The binder covers a mixed surface on a bacterial GYD domain-containing protein: one face of a helix bearing aliphatic and acidic side chains, together with the neighboring strands and loops. It is an 89-residue minibinder and meets this surface with its first and fourth helices. All structures and effects on binding described here are computed, and none has been measured.

Target sequence: MKWSVSVVAEGDRETTLDEIVALADAVATMSGIASGYGSMSYGAQMVIEAISADAAVEIAVPAFIQAAATANLPSWPVTRAEVIGEEQDMLDEE

Starting binder sequence: NNNSSGSPYLSAGTVKVLRAYAYQFGKFARRNVPRLVPLVEELERALEKGEPKEEILRIFERVLEAFAPHIPGDYIVIGLYRVERARRQ

Predicted structure:
Amino acid sequence: MKWSVSVVAEGDRETTLDEIVALADAVATMSGIASGYGSMSYGAQMVIEAISADAAVEIAVPAFIQAAATANLPSWPVTRAEVIGEEQDMLDEE
Amino acid sequence: NNNSSGSPYLSAGTVKVLRAYAYQFGKFARRNVPRLVPLVEELERALEKGEPKEEILRIFERVLEAFAPHIPGDYIVIGLYRVERARRQ
């Protein structure tokens, strides 16, 4: 089952366009897009394969932290991690 | 092989990012703004066919413009920045 998980980290300065684009590059393999430009945060929406919403968050947070590290973003604490929708396979729709 | 500018096709990395946009924007549109689904599907088809860079970016710009009133603005700003970078590659 696929889950869309939103994860946000918050810090003490505004993020730059280059930082958020680098994060977007790092999460694209999970069908992810990044956000947070011009704010004191960076975040991503990512698609996670898991058996439950709780399991999806448990997978997404470490993946997000690794993506941020790959993007050379500062190591800021994650302040929000939530499922924002349940994915369904279009083929299951009968 | 275009001698007047860089590659006529998007890099594989850029295609992957645009597929991610299409996926996330398509999911949002199906739930919240169904009238925009055909436009996202147009982007998906162009990416799948491997259409030229200019064709795909034109569609993506239309997607960004159409979604702008419905989603947080930083997604749009980031998307437009990617278009600019892709045209300069």

Initially, binder helix 1 runs from target Asp25 and Ala28 past Ser31 to Glu87, while helix 4 covers target Leu17, Ile20, Val21 and the stretch from Ile33 to Tyr37. Every mutation is in the binder. Each mutant is built on and compared with the parent sequence, the best design at that point.

The first mutant combines Gly13Lys in helix 1 with Tyr81Arg in helix 4. Gly13 has no stable target contact, while Tyr81 rests on target Leu17 and Val21 and hydrogen-bonds to Asp18. The pair is predicted to render the binder more potent at binding the target. Lys13 forms a salt bridge with target Asp25, and Arg81 forms one with target Asp18 while keeping both hydrophobic contacts. Charge complementarity with the acidic helix is a likely reason, although the two contributions cannot be separated. Both mutations are carried forward.

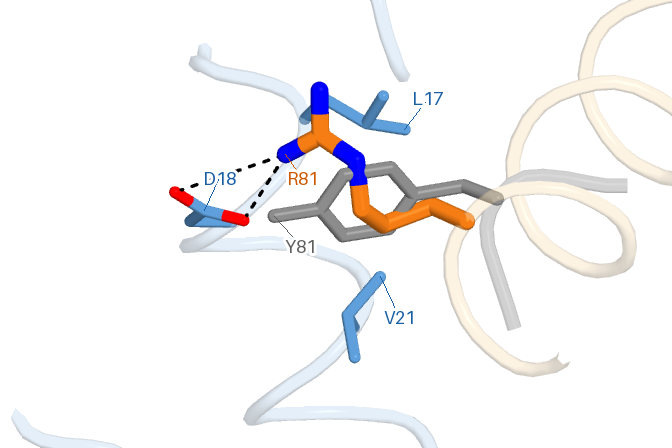
Tyr81Arg beside target Leu17, Asp18 and Val21, with the old side chain in gray, the new one in orange and target residues in blue. Throughout, dashed lines are the polar contacts of just the one model drawn; a bond that most other predictions lack is treated as absent in the text.

Lys16Glu and Val77Pro replace a helix 1 lysine touching target Thr29 and a helix 4 valine touching target Leu17 and Tyr37. As modeled, the combination appears to impair binding severely, and the binder cannot be placed reliably. Proline lacks a backbone amide hydrogen and may distort helix 4 where it meets the target.

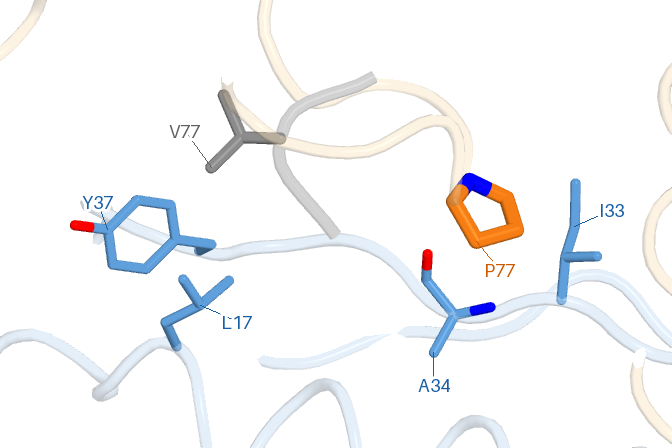
Val77Pro, overlaid on the parent pose, with target Leu17, Ile33, Ala34 and Tyr37.

Lys13Tyr and Ala20Met both lie in helix 1, where Lys13 pairs with target Asp25 and Ala20 sits against target Ser31. The predicted consequence is greatly weakened binding. No dependable complex emerges. Tyrosine cannot form the salt bridge, and methionine may be too long for a site where the helix approaches the target closely.

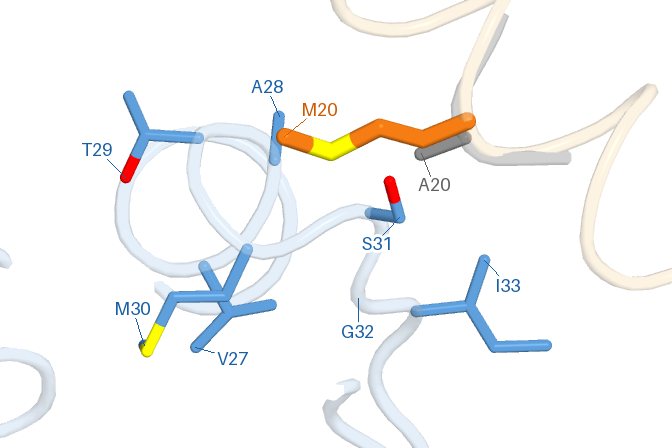
Ala20Met, overlaid on the parent pose, with target residues Val27 through Ile33.

Another mutant combines Lys16Glu and Val77Pro with Gln89Arg. Lys16 touches target Thr29, Val77 touches target Leu17 and Tyr37, and the terminal Gln89 has no lasting contact. This mutant's computed grip on the target is far looser than before. Its placement is again uncertain, suggesting that an extra positive charge at the tail cannot offset the other two mutations.

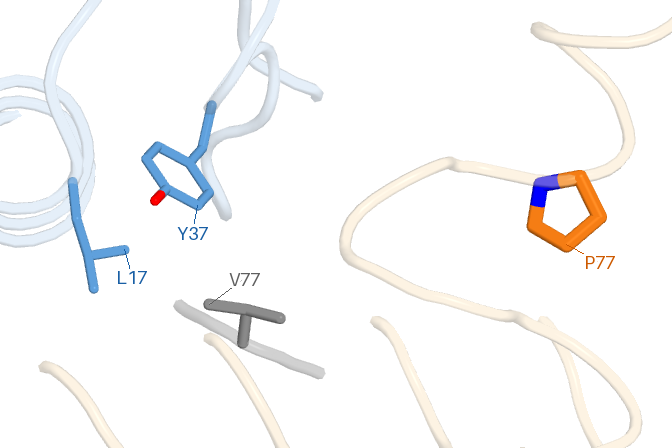
Val77Pro, overlaid on the parent pose, with target Leu17 and Tyr37.

Lys27Tyr and Arg85Phe exchange two basic residues for aromatic ones. Lys27 in helix 1 hydrogen-bonds to target Ser4 and pairs with Glu87, while Arg85 in helix 4 pairs with target Asp18 and touches Val21. Judged against the parent sequence, the mutations confer sharply diminished predicted binding. Tyr27 only grazes target Gly85 and Glu86, Phe85 finds no consistent partner, and binder Ile78 loses target Leu17. The removal of two salt bridges probably accounts for the decline.

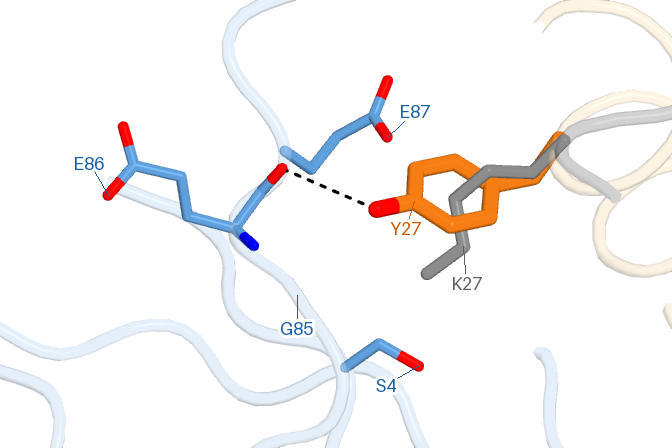
Lys27Tyr with target Ser4, Gly85, Glu86 and Glu87.

Val17Gln and Arg31Tyr alter helix 1, where Val17 lies against target Asp25 and Ala28 and Arg31 merely brushes target Glu86 and Met90. Together they seem to diminish predicted affinity greatly. The model settles on no trustworthy arrangement. A longer, polar glutamine may fit the valine's site poorly, but an effect of Tyr31 cannot be excluded.

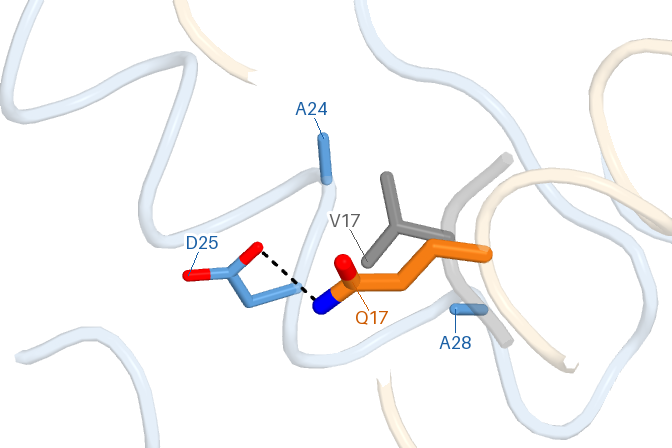
Val17Gln with target Ala24, Asp25 and Ala28.

Gln24Asn, Val77Ala and Arg82Phe span both helices. Gln24 touches target Ile33 and hydrogen-bonds to Gln45 and the Ser31 backbone, Val77 contacts target Leu17 and Tyr37, and Arg82 pairs with target Asp25. The three mutations are predicted to render the binder far more potent at binding the target. Phe82 lies across target Val21, Ala24 and Asp25, Asn24 retains target Ser31 and Ile33, and Ala77 retains target Tyr37. Several contacts lapse, including the hydrogen bond from position 24 to target Gln45 and the salt bridge from Arg85 to target Asp18. Burial of the phenyl ring against the target helix plausibly outweighs these losses, though no mutation is tested alone. All three enter the parent sequence.

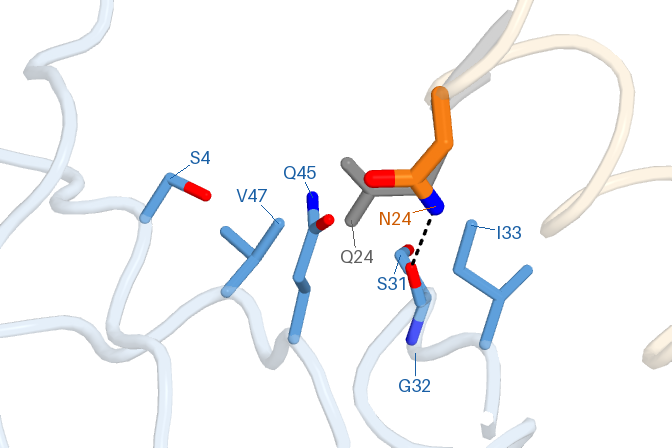
Gln24Asn with target Ser31, Ile33, Gln45 and nearby residues.

Val17Leu, Arg31Asn and Ile78Trp come next. Val17 touches target Ala28, Arg31 has no persistent contact, and Ile78 in helix 4 rests on target Ile20 and Val21. In the model, this set appears to impair binding heavily, leaving no well-defined complex. The larger side chains at 17 and 78 may crowd the interface, particularly the rigid indole.

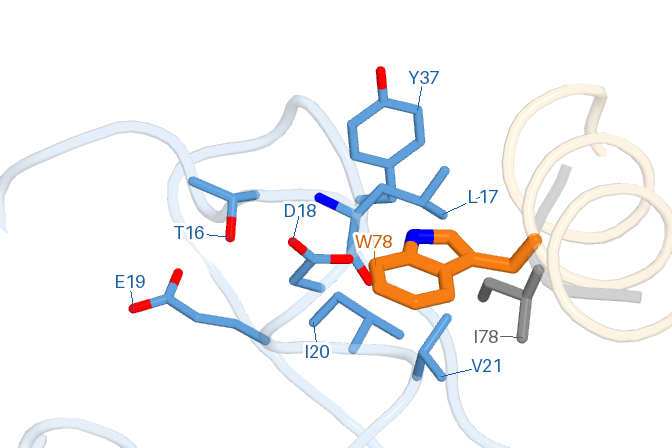
Ile78Trp, overlaid on the parent pose, with target residues including Leu17, Ile20, Val21 and Tyr37.

Tyr75Asp and Ala77Pro change helix 4, where Tyr75 covers target Ile33 and Ser35 and hydrogen-bonds to Gln45, and Ala77 meets target Tyr37. The computed consequence is much weaker binding, with no reliable docking position. Aspartate presumably gives up the ring's packing while bringing charge near a hydrophobic residue, and proline may again disturb the helix.

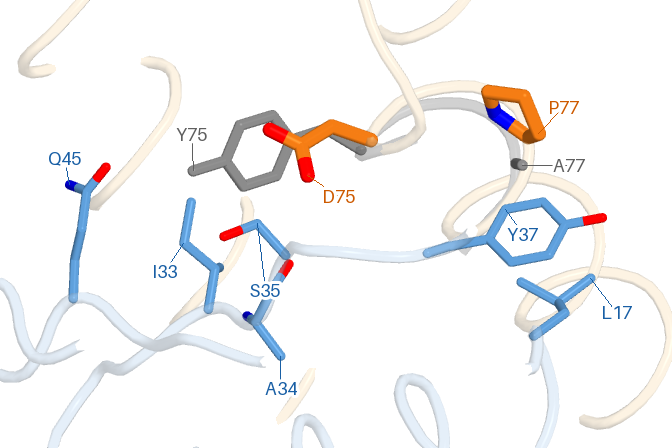
Tyr75Asp and Ala77Pro, overlaid on the parent pose, with target residues including Ile33, Ser35, Tyr37 and Gln45.

Lys16Glu is then paired with Gly26Lys, also in helix 1. Lys16 now only skims target Ala28 and Thr29, and Gly26 makes no regular contact. The mutant's predicted grip on the target is tighter than before. Glu16 settles against both of those target residues, while Lys26 stays out of contact. Binder Tyr23 gains packing with target Ser31 and Glu87, and Lys13 trades its salt bridge with target Asp25 for a backbone hydrogen bond. Replacing glycine may stabilize the helix, as may a glutamate one turn from Lys13. The result also points to Val77Pro as the likelier liability in the earlier Lys16Glu mutants. Lys16Glu and Gly26Lys are both retained.

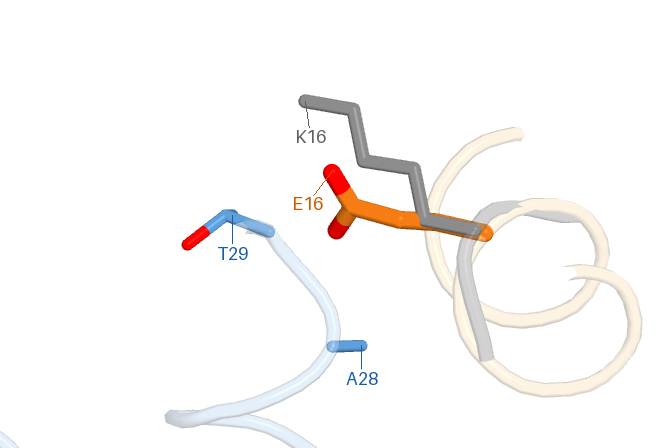
Lys16Glu with target Ala28 and Thr29.

Glu16Met and Phe82Trp replace the glutamate against target Ala28 and Thr29 and the ring against target Val21, Ala24 and Asp25. Relative to the parent sequence, they confer greatly diminished binding in the model. The bound geometry is uncertain, so contacts offer no explanation. One possibility is that tryptophan exceeds the space that phenylalanine fills.

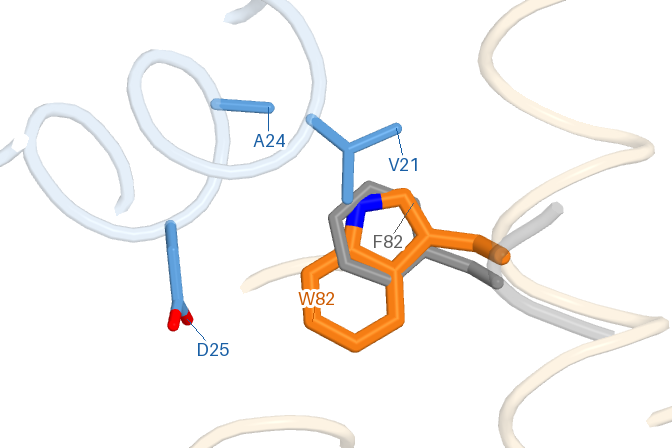
Phe82Trp with target Val21, Ala24 and Asp25.

Val17Ala and Tyr23Leu shorten two helix 1 side chains. Val17 lightly contacts target Ala24, Asp25 and Ala28, whereas Tyr23 lies against target Ser31, Val47 and Glu87 and hydrogen-bonds to the last. The pair seems to diminish computed affinity sharply, and no convincing complex forms. Loss of the tyrosine's ring and hydroxyl is a plausible cause, although the valine may matter more than its light contacts imply.

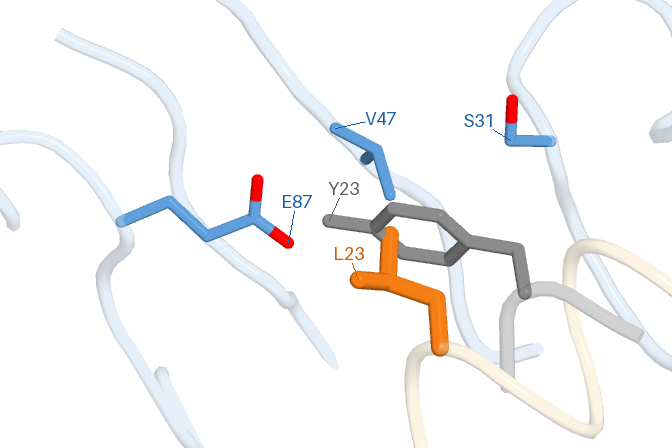
Tyr23Leu with target Ser31, Val47 and Glu87.

Lys13Tyr and Arg81Trp affect the lysine bonded to the backbone of target Asp25 and the arginine that spans target Leu17 and Val21 and pairs with Asp18. They are expected to render the binder far less potent at binding the target. Tyr13 has no stable contact, Trp81 keeps the hydrophobic contacts without the salt bridge, and binder Ile78 loses target Leu17. Aromatic bulk apparently cannot substitute for positive charge beside these aspartates.

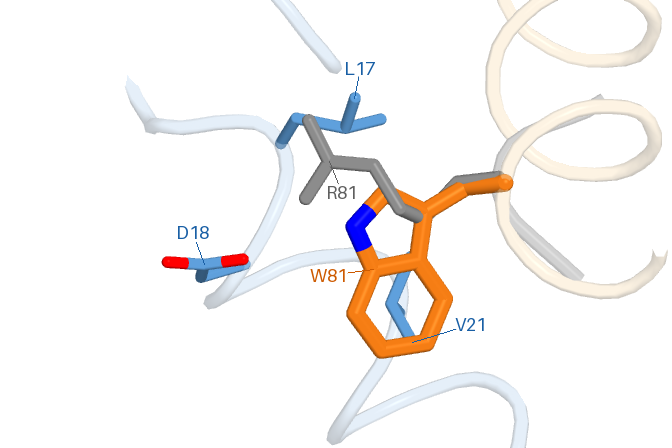
Arg81Trp with target Leu17, Asp18 and Val21.

Lys27Ser and Arg85His replace the lysine engaging target Ser4 and Glu87 and the arginine that now pairs with target Asp25. When modeled, they appear to impair binding strongly. Ser27 makes only a hydrogen bond to target Glu87, His85 scarcely reaches target Asp18, and binder Phe82 loses target Ala24 and Asp25, although Ile78 gains target Tyr37. These shorter, largely neutral residues probably cannot make up for two salt bridges.

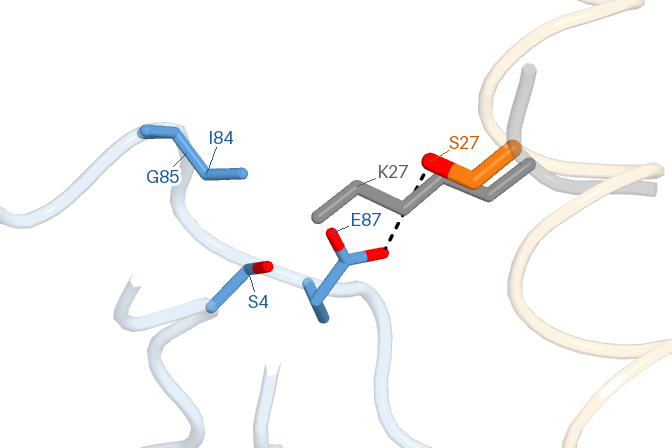
Lys27Ser with target Ser4, Ile84, Gly85 and Glu87.

Asp74Leu and Phe82Trp both fall in helix 4. Asp74 touches target Ser35 and Tyr37 and hydrogen-bonds to the Gly36 backbone, while Phe82 covers target Val21, Ala24 and Asp25. The predicted consequence is severely weakened binding, with the binder's position unresolved. A leucine side chain cannot make that hydrogen bond, but Phe82Trp has already appeared in a much weaker mutant, so either mutation could be responsible.

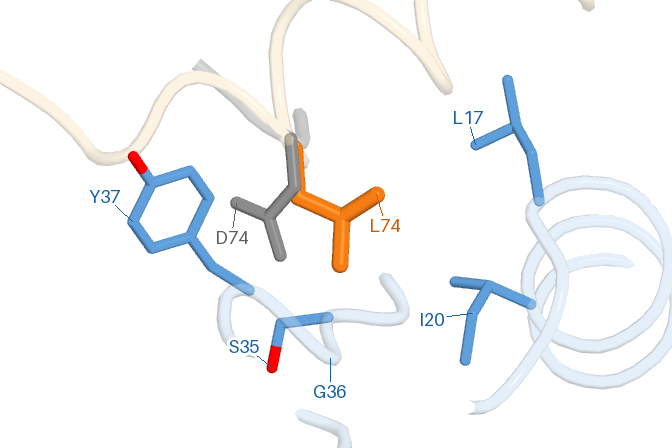
Asp74Leu with target Leu17, Ile20, Ser35, Gly36 and Tyr37.

Glu16His, Lys27Arg and Arg85Ser change residues that contact, respectively, target Ala28 and Thr29, target Ser4 and Glu87, and target Asp25. This mutant's modeled grip is much looser than before. His16 keeps only target Thr29, and Ser85 has no partner. Arg27 preserves the salt bridge with target Glu87 but bonds to the Ile84 backbone instead of Ser4. Binder Lys13 also loses its hydrogen bond, and Ile78 its contact with target Leu17. The decline may reflect these accumulated losses, including the salt bridge at position 85.

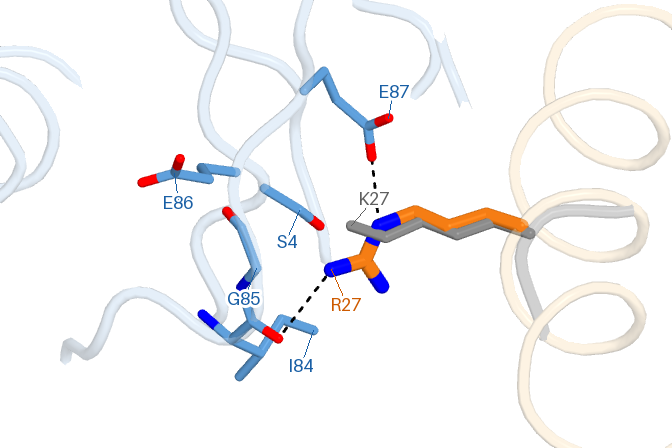
Lys27Arg with target Ser4 and Ile84 through Glu87.

Glu16Lys and Tyr75Phe alter the glutamate against target Ala28 and Thr29 and the tyrosine that covers target Ile33 and Ser35 and bonds to Gln45. Judged against the parent sequence, they confer greatly diminished predicted binding. Phe75 keeps the packing but lacks the hydrogen bond, and Lys16 makes only glancing contact. Binder Lys13 reverts from a backbone hydrogen bond to a salt bridge with target Asp25. Both the hydroxyl and the glutamate may therefore contribute, in unknown proportions.

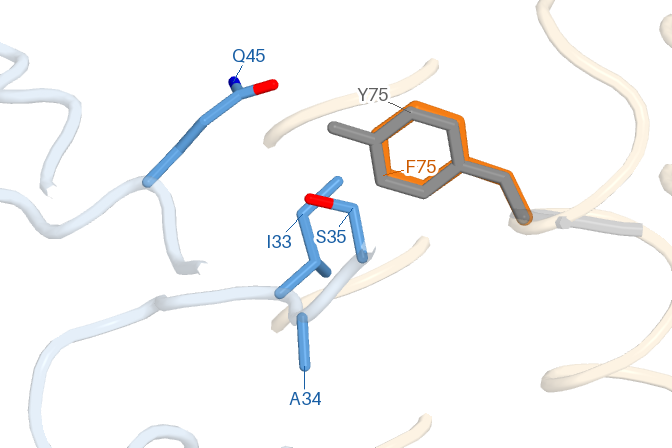
Tyr75Phe with target Ile33, Ala34, Ser35 and Gln45.

The best design overall carries Gly13Lys, Lys16Glu, Gln24Asn, Gly26Lys, Val77Ala, Tyr81Arg and Arg82Phe. It is predicted to bind far better than the starting design, and its interface is modeled with confidence.

Final binder sequence: NNNSSGSPYLSAKTVEVLRAYAYNFKKFARRNVPRLVPLVEELERALEKGEPKEEILRIFERVLEAFAPHIPGDYIAIGLRFVERARRQ

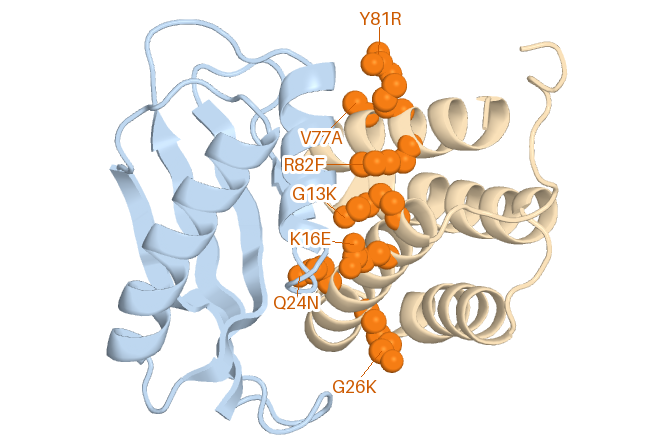
The whole final complex, with the target in pale blue, the binder in pale orange and side chains that differ from the start as orange spheres.

Against this target, the predictions favor a closely fitted hydrophobic center bordered by basic residues. On binder helix 4, Ile78 and Phe82 cover target Leu17, Ile20, Val21 and Ala24, and a small Ala77 suffices beside target Tyr37. Long, positively charged side chains suit the acidic border: Arg81 for target Asp18, Lys13 and Arg85 for target Asp25, and Lys27 for target Glu87.

Along the strands and loops, they favor residues that both pack and hydrogen-bond: Tyr23 with target Glu87, Asp74 with the target Gly36 backbone, Tyr75 with target Gln45, and Asn24 with the target Ser31 backbone and, in the final model, Gln45. Helix 1 fares best with Glu16, compact residues at 17 and 20, and lysine in place of glycine at 26. The predictions disfavor proline at 77, tryptophan at 78, 81 or 82, and neutral replacements for the basic border. Because every mutant carries several mutations, each of these single-position preferences remains an inference.